Fitting a nanobody to a DUF1818 protein

A site built from a helix, a strand and the loop between them poses a mixed chemical problem: nonpolar side chains need cover, backbone groups need hydrogen-bond partners, and acidic residues need a compatible neighborhood. Here the site belongs to a DUF1818 domain-containing protein from Synechococcus sp. PCC 7502, and the binder is a nanobody. All structures and outcomes below are computed, not measured, and real binding may differ.

Target sequence: MSGEGWRLGYSPDAEVFVGLVGAENWAIELTEQELTDFYRLSLQLIETMAAMQAELADEEKLTCSAQTTNISIEASGFADSFTIHLQLLNGRRGEGIWTSRAIAEILRTLVQIYP

Starting nanobody: QVQLVESGGGLVQVGGSLRLSCVVSGSVSSNARMGWYRQAPGKRREMVADIILPPLTVYAGSVKGRFTISRDNAKKTSYLQMNNVKPEDTGVYYCRLKGGGDYWGQGTQVTVSS

Predicted structure:
Amino acid sequence: MSGEGWRLGYSPDAEVFVGLVGAENWAIELTEQELTDFYRLSLQLIETMAAMQAELADEEKLTCSAQTTNISIEASGFADSFTIHLQLLNGRRGEGIWTSRAIAEILRTLVQIYP
Amino acid sequence: QVQLVESGGGLVQVGGSLRLSCVVSGSVSSNARMGWYRQAPGKRREMVADIILPPLTVYAGSVKGRFTISRDNAKKTSYLQMNNVKPEDTGVYYCRLKGGGDYWGQGTQVTVSS
């Protein structure tokens, strides 16, 4: 599954790497725990970015971040135009970055998998 | 019956450091949102840093990398570590608790001088 600036793969029968996330020219494999953390925290970051607009100085950027033992995710920019930066923390040193539009499409697709 | 008391404000030189503390009296949830806001002369009160729901944190872009918010639930205390302060950091700093209500402290003055 793919679109402008994003790719997503899901293979629930895979032994280790059930997920794949990326863009047109790159992708990283995710374990189930990494994919679950990515999904849950990305949703929370996007909601928080939108909610915090009124709490900031006019035209100010913000940074919203979260970390688990498996991944680090940071949203940075304006509340309505930001980037999401994913970083894997365990052994494998994968990282990726998406626009807010691209991540929204990934998450909309993932909702069909995680109810 | 929730009350918030800020401390640690005062005069600090440009480039210096200051640590603000906010002690909460009364009952508070470990999941309550706790944050720091500031009001400069002629401006409205604006967010500086916030712990929305651990582990989720937010910083205003103007303080990212210089300020650090933390909390100690056992002490019912929120901290704002201010490093490498700038003249634009001058203002009244307010602690906020949101959970079962929306509570504010009385504020503590921070003045950055050269």
């Amino acid at each position: 599954m793919s679109g402008e600036g994003w790719r997503l793969g899901y293979s629930p029968d895979a032994e280790v790497f059930v997920g794949l996330v990326g863009a047109e020219n790159w992708a990283i494999e995710l374990t189930e725990q990494e994919l679950t953390d990515f999904y849950r925290l990305s949703l929370q970051l996007i909601e928080t970015m939108a909610a915090m607009q009124a709490e900031l100085a006019d035209e100010e950027k913000l940074t919203c971040s979260a970390q688990t033992t498996n991944i680090s995710i940071e949203a940075s920019g304006f509340a309505d135009s930001f980037t999401i930066h994913l970083q894997l923390l365990n052994g494998r040193r994968g990282e990726g970055i998406w626009t807010s539009r691209a991540i929204a499409e990934i998450l909309r697709t993932l909702v069909q998998i995680y109810p | 019956q929730v009350q918030l008391v800020e401390s640690g404000g005062g005069l600090v030189q440009v480039g210096g450091s200051l640590r603000l503390s906010c002690v909460v009296s009364g009952s508070v949830s470990s999941n309550a949102r706790m944050g720091w806001y500031r009001q400069a002369p002629g401006k409205r009160r604006e967010m500086v840093a916030d712990i929305i729901l651990p582990p989720l944190t937010v910083y205003a872009g103007s303080v990212k990398g210089r300020f650090t918010i933390s909390r100690d639930n056992a002490k019912k205390t929120s901290y704002l570590q201010m490093n490498n302060v700038k003249p634009e950091d001058t203002g009244v700093y307010y602690c906020r608790l949101k959970g079962g209500g929306d509570y504010w402290g009385q504020g503590t003055q921070v003045t950055v001088s050269s």

Numbering runs sequentially along each chain, not by an antibody scheme. Residues belong to the nanobody unless marked as the target's. Each variant is made from, and compared with, the best design so far, called the parent.

Q: Is the L56P variant expected to bind the target less well than the parent?

A: Yes, much weaker binding is predicted. L56, in CDR2, rests against target L45 and T48 on the helix and C64 on the strand. With proline, no reliable binding pose emerges. Proline restricts the backbone, which may distort the neighboring stretch that pairs with the target strand.

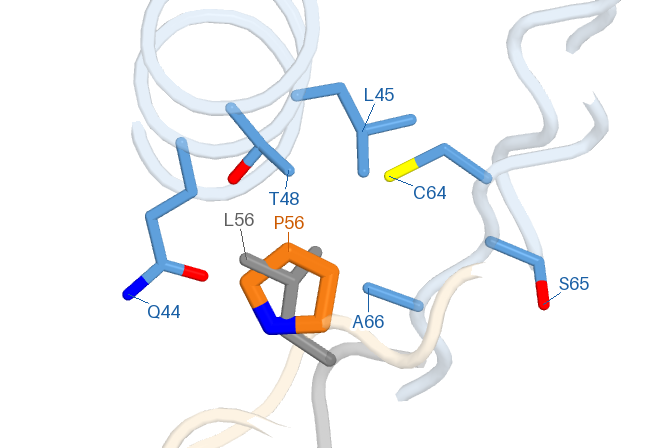
L56P beside target L45, T48 and C64, with the old side chain in gray, the new one in orange and target residues in blue. In every panel, a dashed line is a polar contact in that particular model; the text goes by what most predictions agree on, which may be fewer bonds.

Q: Give me a call on R33F: keep, cut, or indifferent?

A: Cut; predicted binding worsens sharply. R33, in CDR1, forms a salt bridge with target E55, and the variant has no convincing placement on the target. An aromatic ring presumably cannot stand in for a positive charge beside this carboxylate.

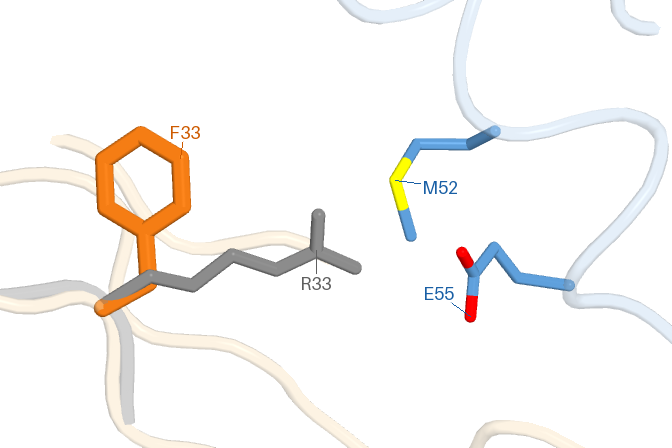
R33F laid onto the parent's pose, near target M52 and E55.

Q: Is it true that R33I would leave predicted binding to the target unaffected?

A: No, binding is predicted to drop steeply. Isoleucine also removes the charge that pairs with target E55, and the complex becomes uncertain. With both aromatic and aliphatic replacements faring badly, the lost salt bridge is the likely common cause.

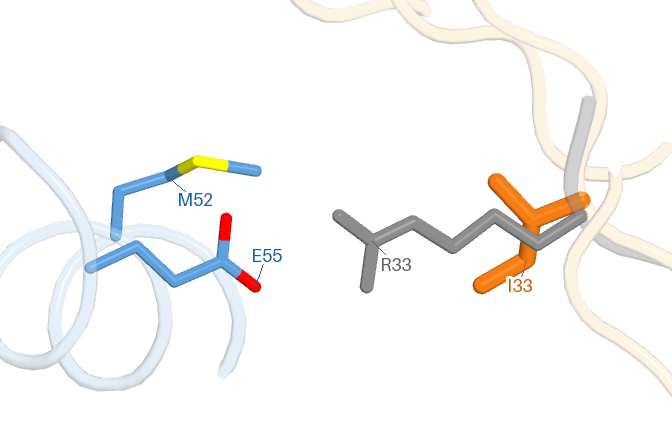
R33I near target M52 and E55.

Q: Verdict on Y59S?

A: Detrimental, in the prediction. Y59, in CDR2, makes a backbone-to-backbone hydrogen bond with target T63. Serine could in principle do the same, yet the variant finds no dependable pose, so that contact alone does not explain the loss.

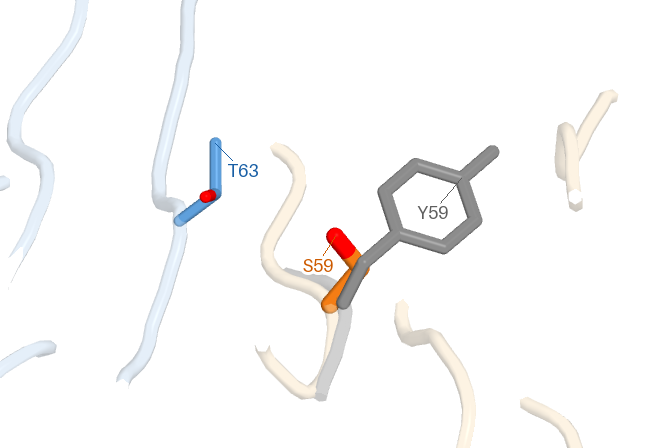
Y59S beside target T63.

Q: Is V58A tolerated without loss of modelled affinity?

A: Yes, and predicted affinity even improves. V58, in CDR2, lies against target M52 and C64, while alanine keeps only C64. Framework A60 now touches target E60, and framework E46 no longer sits close to that like charge. The smaller side chain may let the nanobody settle more comfortably. V58A is carried forward into the new parent.

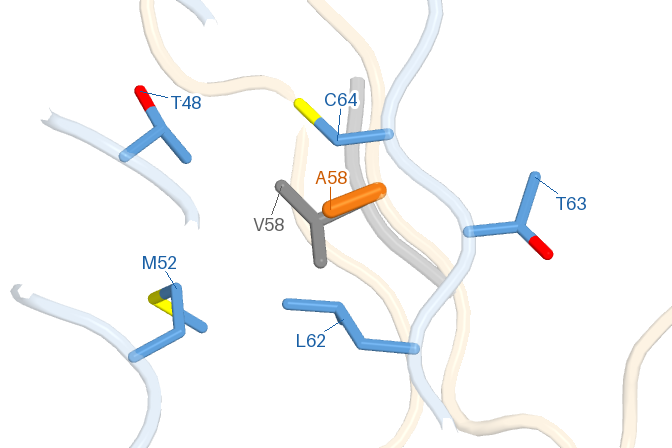
V58A among target T48, M52, L62, T63 and C64.

Q: Tell me what Y59S does to computed affinity now that the parent carries A58.

A: It lowers the predicted affinity. Serine keeps the backbone bond with target T63, but three packing contacts disappear: P55 with target A66, A58 with target C64 and K64 with target T63. R33 gains contact with target M52, while E46 moves back toward target E60. The tyrosine ring seems to help position the surrounding residues.

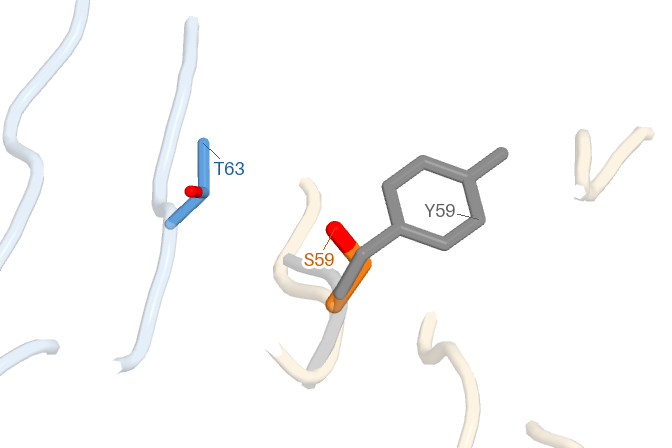
Y59S in the A58 parent, beside target T63.

Q: Is R33I, made in this parent, expected to weaken binding?

A: Yes, far weaker binding is predicted. Where arginine pairs with target E55, isoleucine makes no lasting contact with the target. The salt bridge appears to matter with either valine or alanine at position 58.

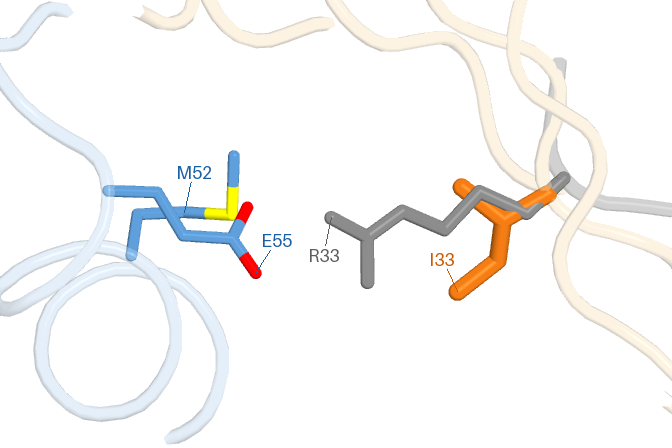
R33I in the A58 parent, near target M52 and E55.

Q: Keep, cut, or indifferent on A58P?

A: Cut; modelled binding is much worse. Alanine nestles against target C64, whereas the proline variant yields no trustworthy complex. Position 58 lies between T57 and Y59, both bonded to the target's backbone, and proline probably disrupts the extended shape this pairing needs.

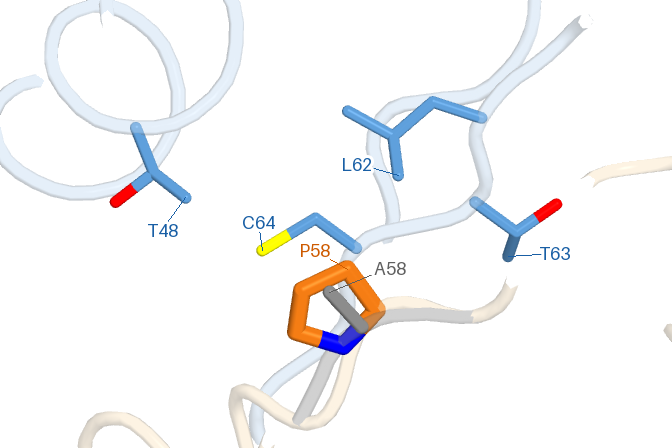
A58P laid onto the parent's pose, near target T48, L62, T63 and C64.

Q: Is it true that P55Y together with L56R would leave modelled binding unaffected?

A: Yes, predicted binding is essentially unaffected. In CDR2, P55 lies against target A66 and Q67, while tyrosine only grazes that strand. Arginine trades the leucine's contacts with target Q44, L45 and C64 for one with A66. Framework M47 gains packing with target L56 and L62, and D50 is no longer near the like charge of target E55. These shifts may offset each other, but the replacements cannot be judged separately. The parent stays.

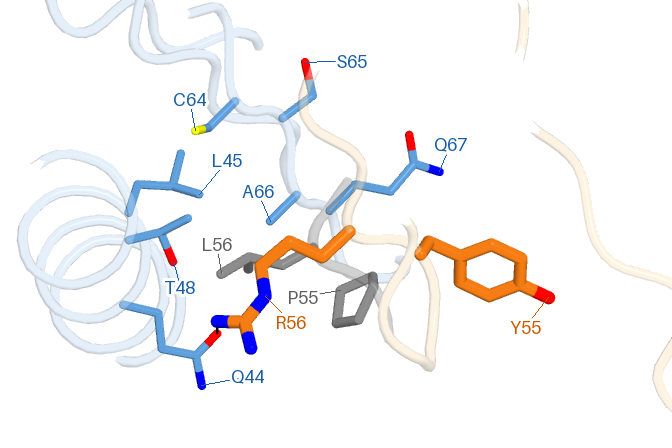
P55Y and L56R near target Q44, L45, C64, A66 and Q67.

Q: Verdict on T57N?

A: Neutral, by prediction. Both residues make the same backbone hydrogen bond with target S65, which suggests that the main chain does the work at this CDR2 position. R33 and D50 gain contact with target M52, and M47 with target L56, without evident benefit. T57 stays.

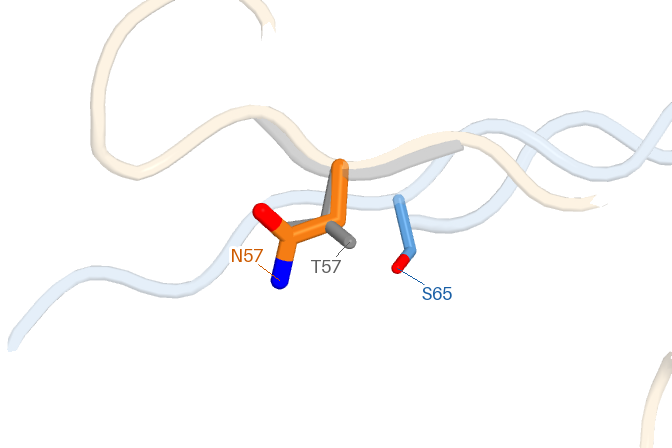
T57N beside target S65.

Q: Is P55M combined with A58Y tolerated without loss of computed affinity?

A: No, much of the predicted affinity is lost. The parent's P55 touches target A66 and Q67, and its A58 touches target C64, but the variant cannot be placed with confidence. Since alanine outperforms valine at 58, crowding by tyrosine is plausible, although methionine may share the blame.

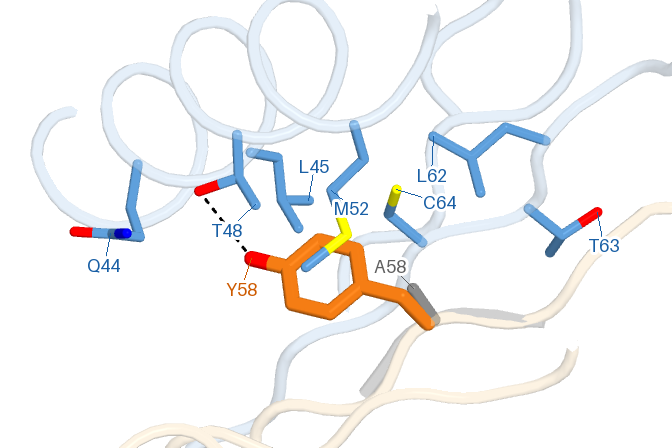
A58Y near target T48, M52, L62 and C64.

Q: What does Y59N do to predicted affinity for the target?

A: It is expected to lower it. Like serine in this parent, asparagine preserves the backbone bond to target T63 while P55 and A58 lose their hold on target A66 and C64. A60 also leaves target E60, and E46 approaches it. Small polar side chains apparently lack the support that tyrosine provides.

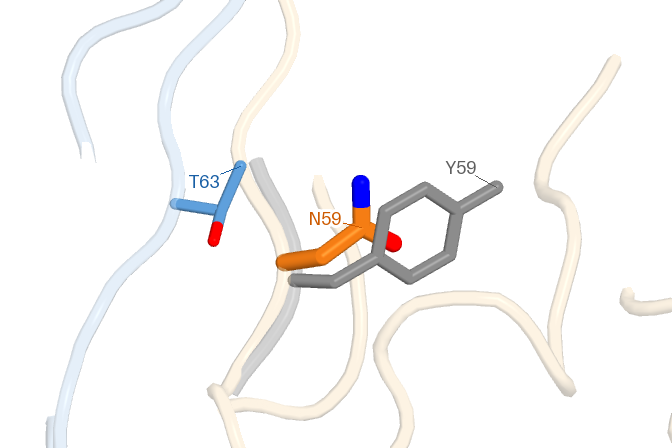
Y59N beside target T63.

Q: Is the variant with P55I and T57I expected to bind less well than the parent?

A: No; better binding is predicted. I55 exchanges proline's packing on target A66 and Q67 for a backbone hydrogen bond with Q67, and I57 retains the one with target S65. I52 now meets target M52, while L56 loses target L45. Isoleucine favors extended backbones and, unlike proline, has an amide hydrogen, so the pair may improve strand pairing. Neither replacement can be credited alone, and both enter the new parent.

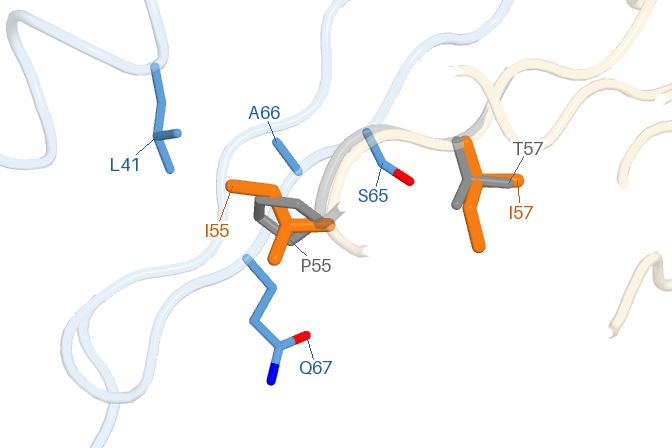
P55I and T57I near target L41, S65, A66 and Q67.

Q: Give me a call on I52V with G100R: keep, cut, or indifferent?

A: Indifferent; predicted binding is flat. CDR2 residue 52 shifts from target M52 to T48, and CDR3 residue 100 has no persistent target contact as glycine or arginine. R33 picks up target M52 and L56 regains target L45, perhaps compensating as I55 loses its bond to target Q67. Neither replacement is retained.

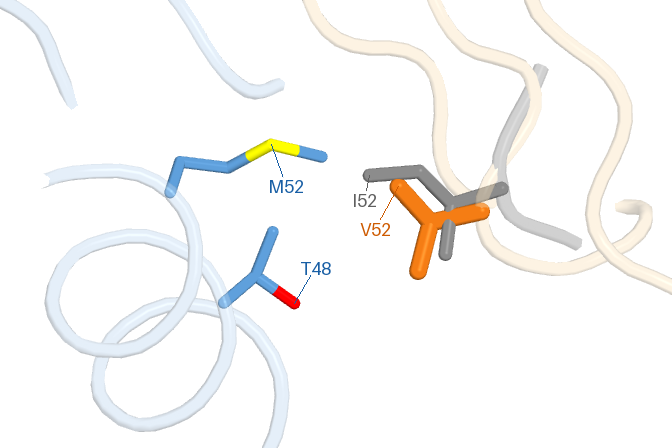
I52V near target T48 and M52.

Q: Is it true that I55V with L56V would leave predicted binding unaffected?

A: Yes, the computed binding is about the same. V55 merely brushes target S65, A66 and Q67, without the backbone bond. V56 contacts target L45 and T48, where leucine contacts Q44 and T48. This end of the interface seems to accept smaller branched side chains. The parent is unchanged.

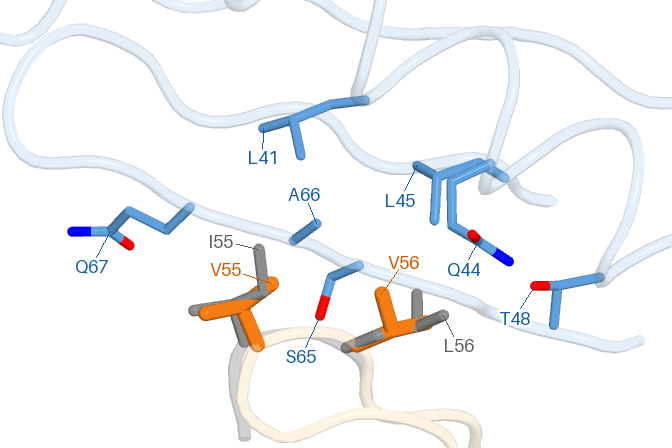
I55V and L56V near target Q44, L45, T48 and Q67.

Q: Verdict on L56I?

A: Neutral in the model. Leucine's packing on target Q44 and T48 gives way to glancing contact with the helix and strand, and I55 loses its bond to target Q67. Neither interaction looks essential, and L56 stays.

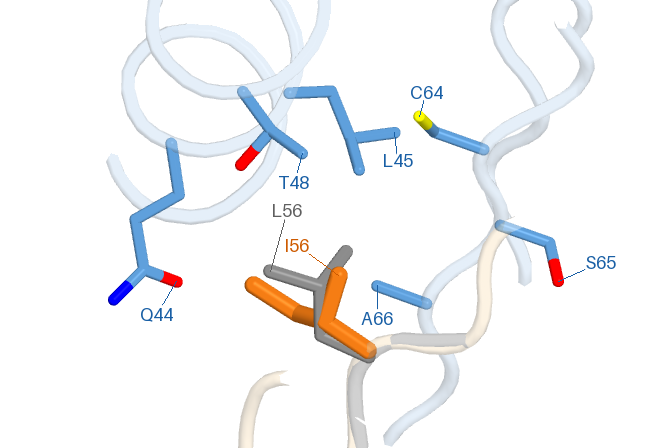
L56I near target Q44, L45, T48, S65 and A66.

The best design overall carries P55I, T57I and V58A. It is predicted to bind far better than the starting nanobody, with moderate confidence in the interface.

Final nanobody: QVQLVESGGGLVQVGGSLRLSCVVSGSVSSNARMGWYRQAPGKRREMVADIILPILIAYAGSVKGRFTISRDNAKKTSYLQMNNVKPEDTGVYYCRLKGGGDYWGQGTQVTVSS

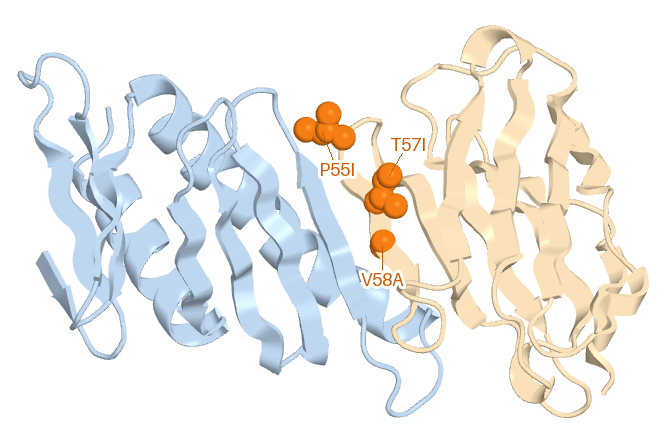
The final complex, with the target in pale blue, the nanobody in pale orange and side chains that differ from the start as orange spheres.

The predictions favor a binder that pairs its backbone with the target strand, through residues 57, 59 and 61 against target S65, T63 and K61. Along this stretch they prefer a small alanine at 58, tyrosine at 59, and isoleucines at 55 and 57 as a pair. The bond from 55 to target Q67 appears dispensable, and position 56 accepts several side chains.

They also favor positive charge facing the target's acids, most clearly R33 at target E55. Other contacts persist but are untested: R96, Y37 and M47 with target E55, R44 with target D58, G61 and S62 with target E60, and K64 with target E74. The predictions argue against nonpolar replacements at 33, proline at 56 or 58, small polar residues at 59 and, less certainly, a bulky side chain at 58.